Client: The site's most distinctive residue is a tryptophan on a helical stretch of my target, an ANTAR domain-containing protein from Cryobacterium.

The target: MTIESRQQIRQSESWYNPQVHQATGVIIAQTHADPDEALRRLVGHAESTGCPVDAVAADVIARRITFT

My starting nanobody: QVQLVESGGGLVQPGGSLRLSCAASGFEFDLLAVAWFRQAPGKEREGVSWLDSSGRSATYVDSVKDRFTISRHNANNTVYLQMNMLKPEDTAIYYCAAKYGFRALRGEEEYKYWGQGTQVTVSS

This is the structural model for those sequences.
Amino acid sequence: MTIESRQQIRQSESWYNPQVHQATGVIIAQTHADPDEALRRLVGHAESTGCPVDAVAADVIARRITFT
Amino acid sequence: QVQLVESGGGLVQPGGSLRLSCAASGFEFDLLAVAWFRQAPGKEREGVSWLDSSGRSATYVDSVKDRFTISRHNANNTVYLQMNMLKPEDTAIYYCAAKYGFRALRGEEEYKYWGQGTQVTVSS
């Protein structure tokens, strides 16, 4: 039984999206790009398709999208 | 459409302060690394300050260290440059720049998105 309280100070400047990091890792494995290039490709796909970055990240994690 | 718009420039006396703002629209802002560049008359554009996408790693060119502070406010999609103890050599057009990435790389060639600039003039 976990009783540990979650103390999460939400500040606009420190917000993270863990799915984006996970999707970046998948893209690195697919393309051998460095992490910043992988992120650039992820966002580029979202921009070109008009999809939210979070939705594209989920699709990459699920392997519904593959980069080459 | 994505856009960066700088504001807060103007004329100030030596020793004065200004705060520049850069409003970002159309971006996934929390995924941007951001930077300020400046171009003085007759000089090449130079980097001033860099801030990574997390907001935890800020760096500065030596000539502005301890006088300028870069920050970001993700709720407002805004980057700031607080400029204190201004000197005549700080006179320049200041540009906000951004790239998608975790790191704020220093070279201007790394930055895909640019504002049109705001003039800062420090004169006696």

Consultant: Every structure and outcome here is computed, and none is measured. Numbering runs sequentially along each chain, not by an antibody scheme. Mutated residues belong to the nanobody, and the partners they touch belong to the target.

Client: Take S53→P/L105→Y. S53 in CDR2 has no lasting contact, and L105 in CDR3 grazes D36.

Consultant: This is predicted to be helpful and becomes the current lead. P53 rests against the target's tryptophan, W15, while Y105 still only grazes D36. Proline's ring may suit that aromatic surface, though the pose also shifts.

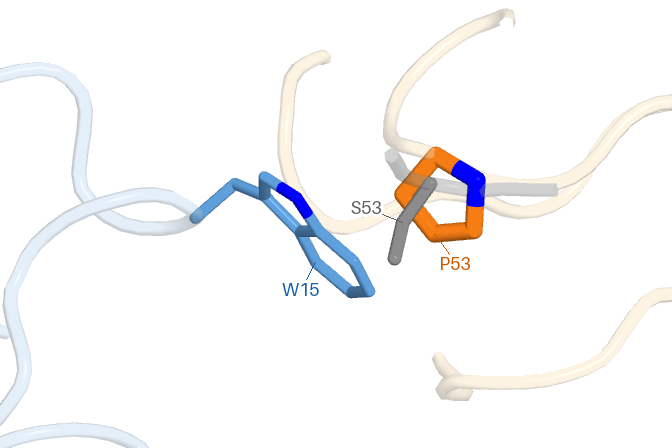
S53→P by target W15, with the old side chain gray, the new orange and target residues blue. Dashes in these pictures mark polar contacts in a single prediction; some don't hold up in repeat predictions, and the text doesn't count them.

Client: What about L31→I/Y105→N? L31 in CDR1 lies against S14, W15 and V53; Y105 skims D36.

Consultant: The pair is predicted to be harmful, so the current lead stays. No reliable pose emerges, leaving the cause unclear.

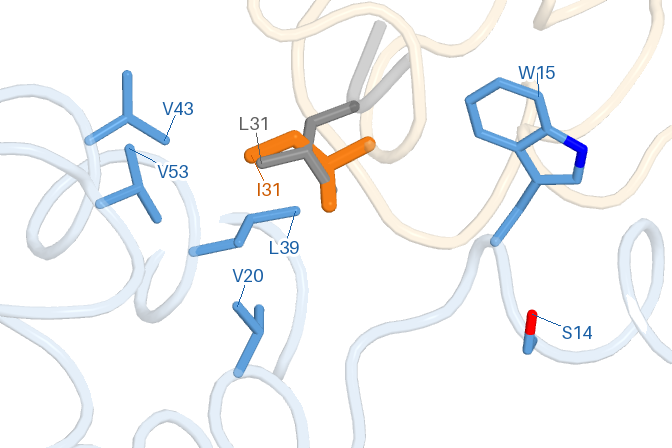
L31→I with target S14, W15 and V53.

Client: And E28→N/G101→S? E28 in CDR1 touches V53, and G101 in CDR3 brushes D36 and L39.

Consultant: These are predicted to be helpful and are carried forward. N28 keeps V53, while S101 and Y105 hydrogen-bond to D36. Those bonds may contribute, as may removing a negative charge beside a hydrophobic valine.

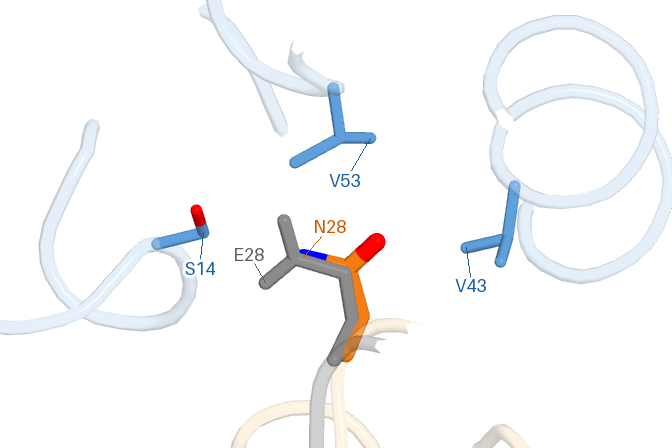
E28→N with target S14, V43 and V53.

Client: In CDR2, S54 sits against W15, and R56 grazes W15 and Y16. How does S54→Y/R56→Y fare?

Consultant: It is predicted to be very harmful and is dropped. Y54 reaches Y16 and hydrogen-bonds to H21, but Y56 finds no steady partner. The pose moves, perhaps to accommodate the added bulk.

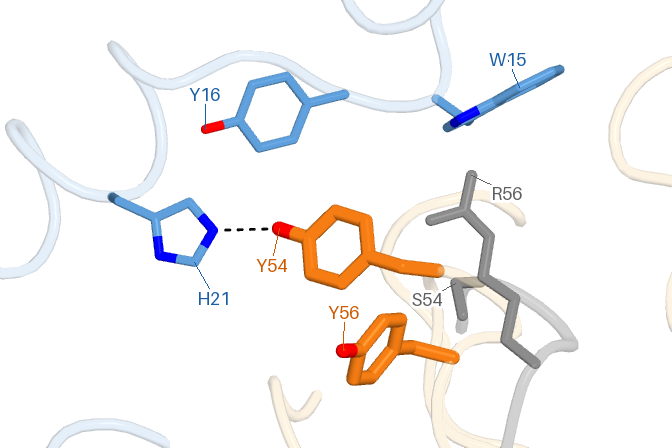
S54→Y/R56→Y near target W15, Y16 and H21.

Client: Consider S57→D/K99→W. S57 in CDR2 holds no stable contact; K99 in CDR3 leans on D36.

Consultant: The design is predicted to be helpful and takes over as the current lead. D57 stays unengaged, while W99 lies against R40, plausibly because aromatic rings pair well with arginine. In the shifted pose, the nanobody's D30 hydrogen-bonds to W15's backbone, and its S54 backbone to Y16.

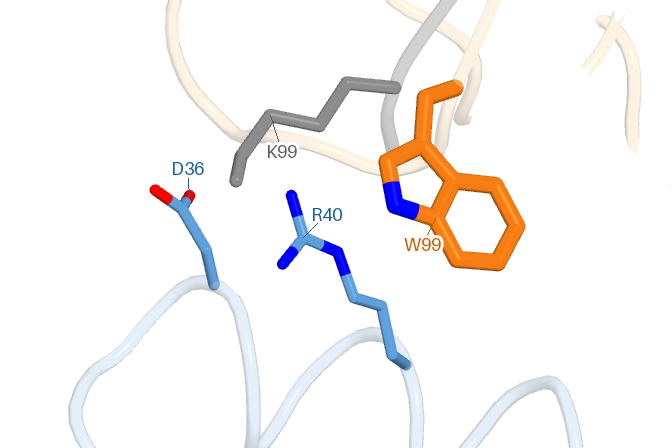
K99→W beside target D36 and R40.

Client: W99 covers R40, and S101 now hydrogen-bonds to it. What does W99→V/S101→A do?

Consultant: That is predicted to be severely harmful, and we discard it. Both replacements only skim R40, and those D30 and S54 bonds disappear. Losing ring and hydroxyl together probably loosens the hold on the arginine.

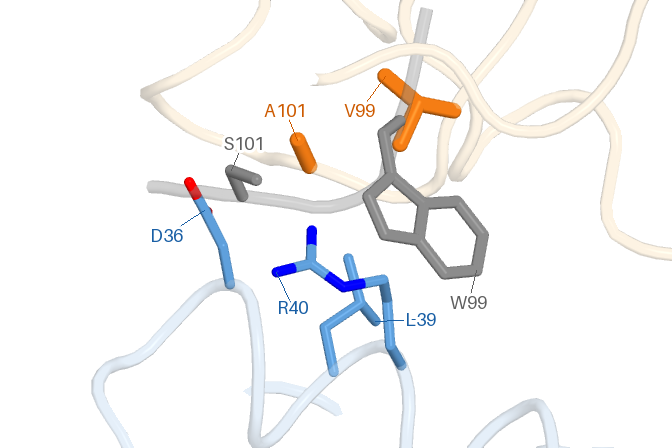
W99→V/S101→A near target D36, L39 and R40.

Client: Suppose S101→N/R103→H, with S101 bonded to R40 and CDR3's R103 brushing D36?

Consultant: It is predicted to be very harmful, leaving the current lead in place. N101 keeps the R40 bond and H103 still brushes D36, but the pose shifts. The nanobody's D30 loses its bonds to the S14 and W15 backbone, which may be the cost.

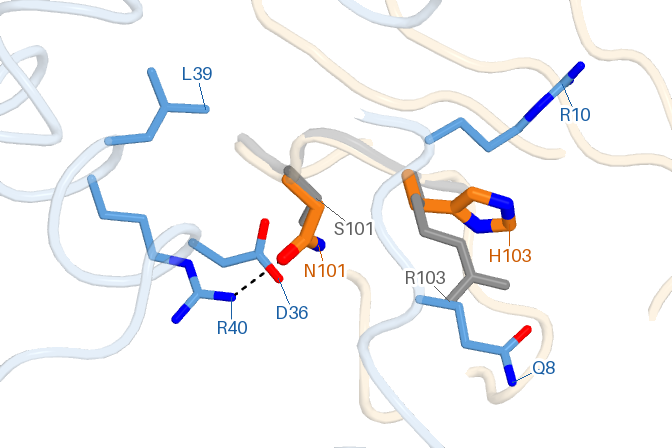
S101→N/R103→H near target D36 and R40, with the old binder laid onto the new pose.

Client: How about N28→E/D30→S in CDR1? N28 touches V43 and V53; D30 touches E13 and bonds to the S14 and W15 backbone.

Consultant: Together they are predicted to be strongly harmful and are not kept. Without a trustworthy pose, neither can be singled out.

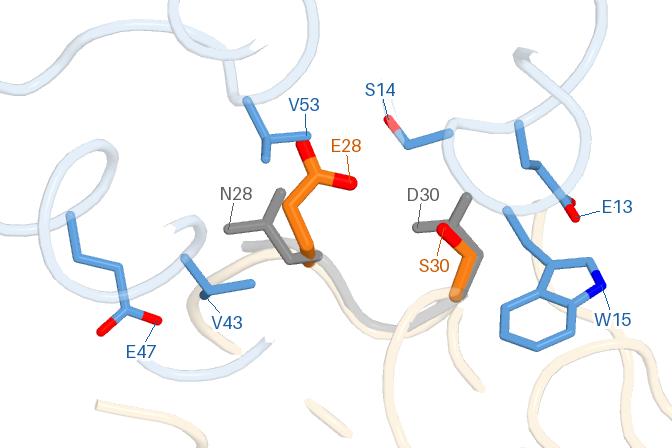
N28→E/D30→S, laid onto the earlier pose, near target S14, W15, V43 and V53.

Client: Then W99→I/Y105→L? W99 rests on R40, and Y105 hydrogen-bonds to D36.

Consultant: We drop this design, which is predicted to be very harmful. I99 still meets R40, but L105 cannot hydrogen-bond through its side chain, and the nanobody's S101 switches from R40 to D36. Aliphatic groups seem poorly matched to this charged patch.

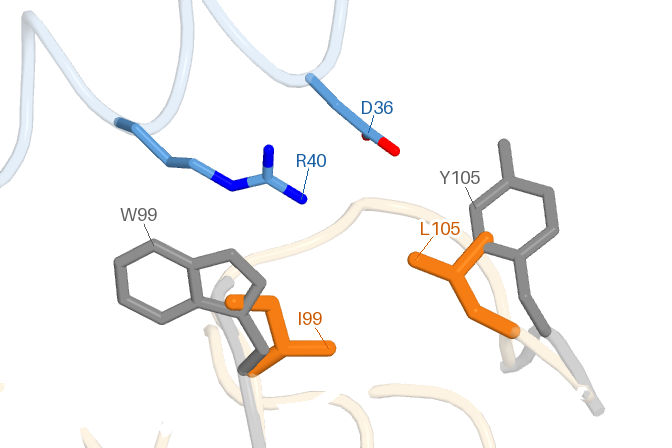
W99→I/Y105→L by target D36 and R40, with the old binder laid onto the new pose.

Client: P53 lies on W15, and R56 just reaches Y16. What follows from P53→W/R56→D?

Consultant: It is predicted to be harmful, so the current lead holds. W53 spans W15 and H21, while D56 has no steady contact. The nanobody's D30 loses its bonds to the target backbone, suggesting that the change dislodges CDR1.

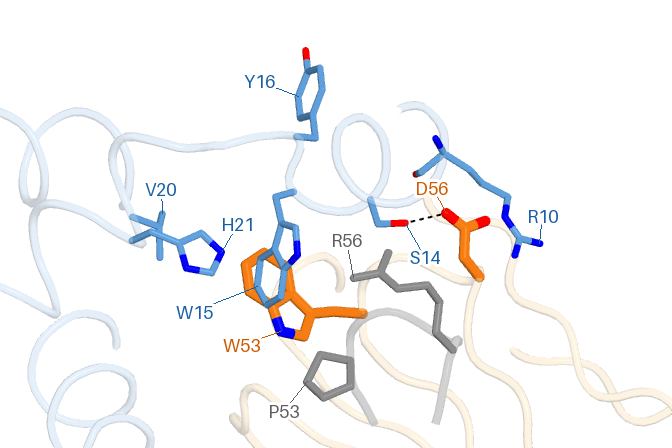
P53→W/R56→D near target W15, Y16 and H21.

Client: Take L31→F/F102→W. L31 meets S14, W15 and V53. F102 in CDR3 nestles among W15, H21, T24, P35 and L39, its backbone bonded to D36.

Consultant: These mutations are predicted to be harmful and are left behind. F31 adds V20, L39 and V43, and W102 adds a bond to P35's backbone. Yet the nanobody's D30 loses its W15 bond, so the larger rings may crowd the site.

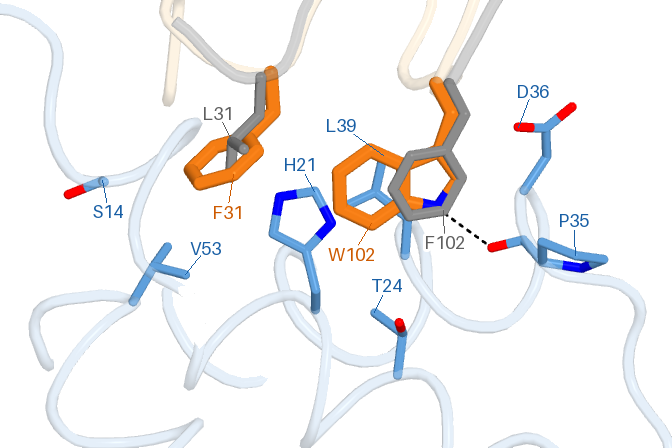
L31→F/F102→W with target S14, H21, T24, P35, L39 and V53.

Client: And D30→S/V34→L in CDR1? D30 touches E13 and bonds to the S14 and W15 backbone; V34 has no steady partner.

Consultant: This pair is predicted to be helpful and gives the new current lead. S30 keeps those bonds and adds S12's backbone, while L34 stays off the target. A small, neutral hydroxyl plausibly fits better beside acidic E13. The earlier setback with D30→S may therefore reflect N28→E or that combination.

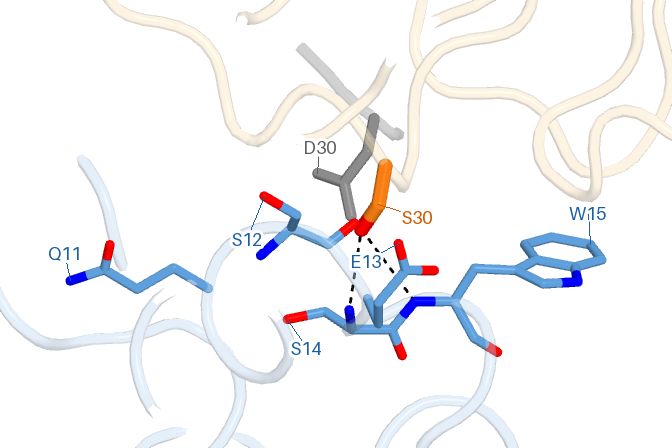
D30→S alongside target S12, E13, S14 and W15.

Client: What of G26→S/S54→N? G26 in CDR1 grazes E47, and S54 touches W15, its backbone bonded to Y16.

Consultant: It is predicted to be highly harmful and goes no further. S26 still grazes E47 and N54 keeps the Y16 bond, but nanobody positions 53, 54 and 102 all lose W15. Asparagine may be too large here.

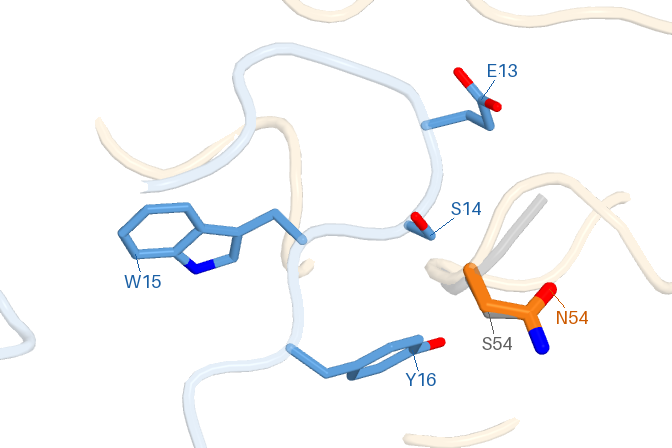
S54→N near target W15 and Y16.

Client: S30 bonds to the backbone of S12, S14 and W15, while L31 contacts S14, W15, L39 and V53. How does S30→Y/L31→T do?

Consultant: The change is predicted to be very harmful, and we reject it. The pose shifts, with Y30 meeting W15 and V53 and bonding to the target's D54, while T31 makes only glancing contact. That apparently cannot replace the backbone bonds and leucine's hydrophobic fit.

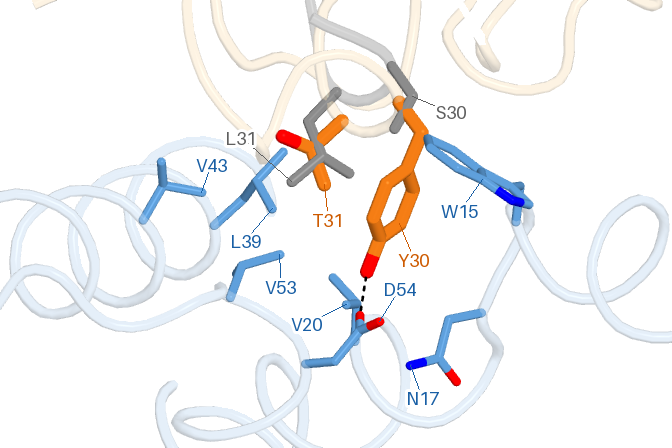
S30→Y/L31→T near target W15, L39, V53 and D54.

Client: Consider W99→D/Y105→L, where W99 lies along R40 and Y105 bonds to D36.

Consultant: Predicted to be harmful, it leaves the current lead unchanged. D99 forms a salt bridge with R40, but L105 merely brushes D36 and R40, and the nanobody's S101 again trades R40 for D36. Charge pairing seems not to repay the lost ring and tyrosine bond.

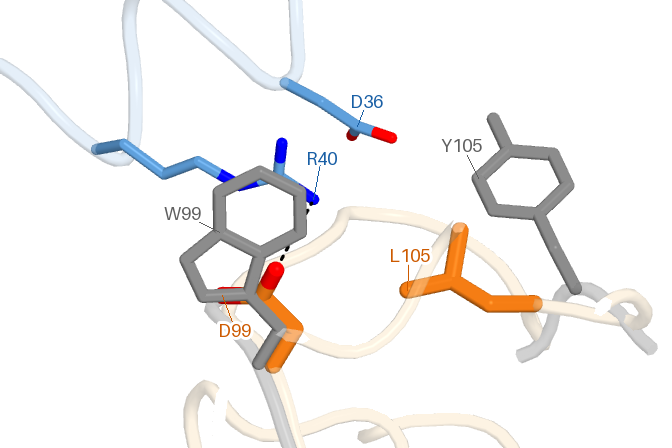
W99→D/Y105→L beside target D36 and R40.

Client: What about Y100→F/Y105→H? Y100 in CDR3 covers L39 and V43, bonding to E47 and, through its backbone, R40. Y105 bonds to D36.

Consultant: That is predicted to be harmless, with about the same result, so the current lead stays. F100 keeps all but the E47 bond, and H105 still bonds to D36. The hydroxyl at 100 looks dispensable.

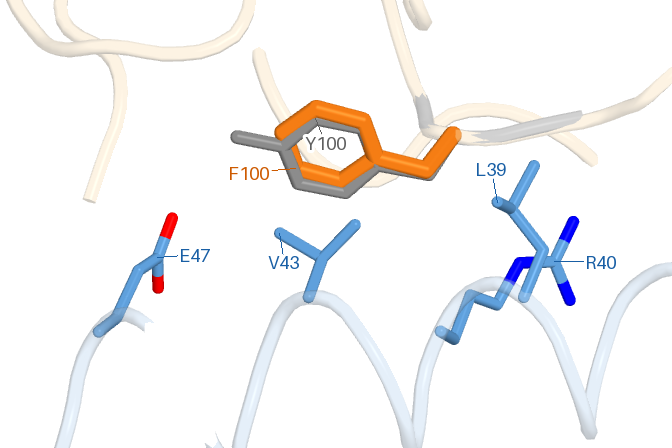
Y100→F with target L39, R40, V43 and E47.

Client: And S30→H/S54→T? S30 holds the S12, S14 and W15 backbone; S54 meets W15 and Y16.

Consultant: We set it aside, as it is predicted to be harmful. Neither replacement keeps a steady contact, and the nanobody's L31 loses S14, W15 and L39. Room at these serines is probably limited.

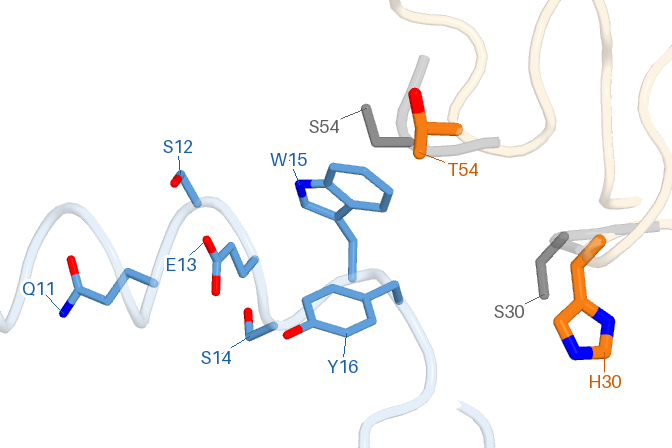
S30→H/S54→T along target S12, S14, W15 and Y16.

Client: How does L31→P/S101→D fare? L31 sits against S14, W15, L39 and V53, and S101 bonds to R40.

Consultant: It is predicted to be severely harmful and is not adopted. No dependable pose results. Proline could distort CDR1, or aspartate repel D36, but both are guesses.

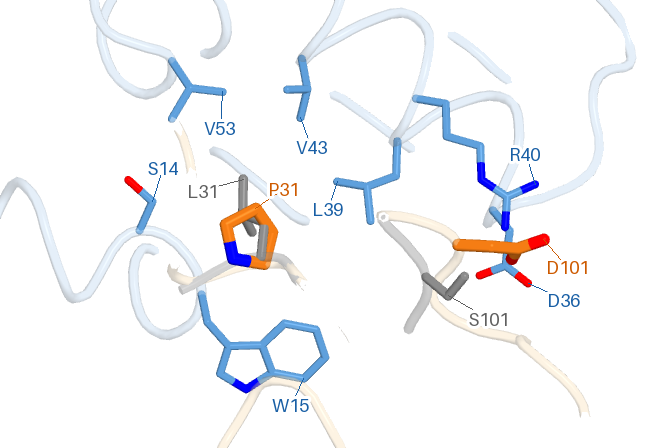
L31→P/S101→D, laid onto the earlier pose, near target W15, D36, L39 and R40.

Client: Which design comes out best?

Consultant: The one carrying E28→N/D30→S/V34→L/S53→P/S57→D/K99→W/G101→S/L105→Y. It is predicted to be far better than the start, with a confidently modelled interface.

Its sequence: QVQLVESGGGLVQPGGSLRLSCAASGFNFSLLALAWFRQAPGKEREGVSWLDPSGRDATYVDSVKDRFTISRHNANNTVYLQMNMLKPEDTAIYYCAAWYSFRAYRGEEEYKYWGQGTQVTVSS

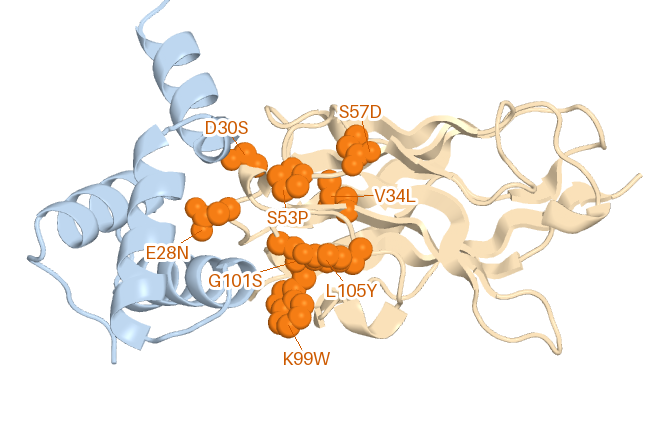
The whole final complex, target pale blue and nanobody pale orange, with changed side chains as orange spheres.

Client: So what does this target want from a binder?

Consultant: Around the target's W15, the predictions favor compact nanobody residues: serine at 30 to bond to the target backbone, proline at 53 and serine at 54. On the neighboring, largely hydrophobic surface, they favor leucine at 31, phenylalanine at 102 and an aromatic ring at 100 over L39 and V43, with neutral asparagine at 28.

For the target's charged patch, they favor tryptophan at 99 and serine at 101 against R40, and a hydrogen-bonding ring, tyrosine or histidine, at 105 facing D36.

They disfavor extra bulk around W15, replacing L31, and aliphatic side chains at 99 and 105, even when a design gains new contacts. Since mutations come in pairs, each single-position preference remains an inference.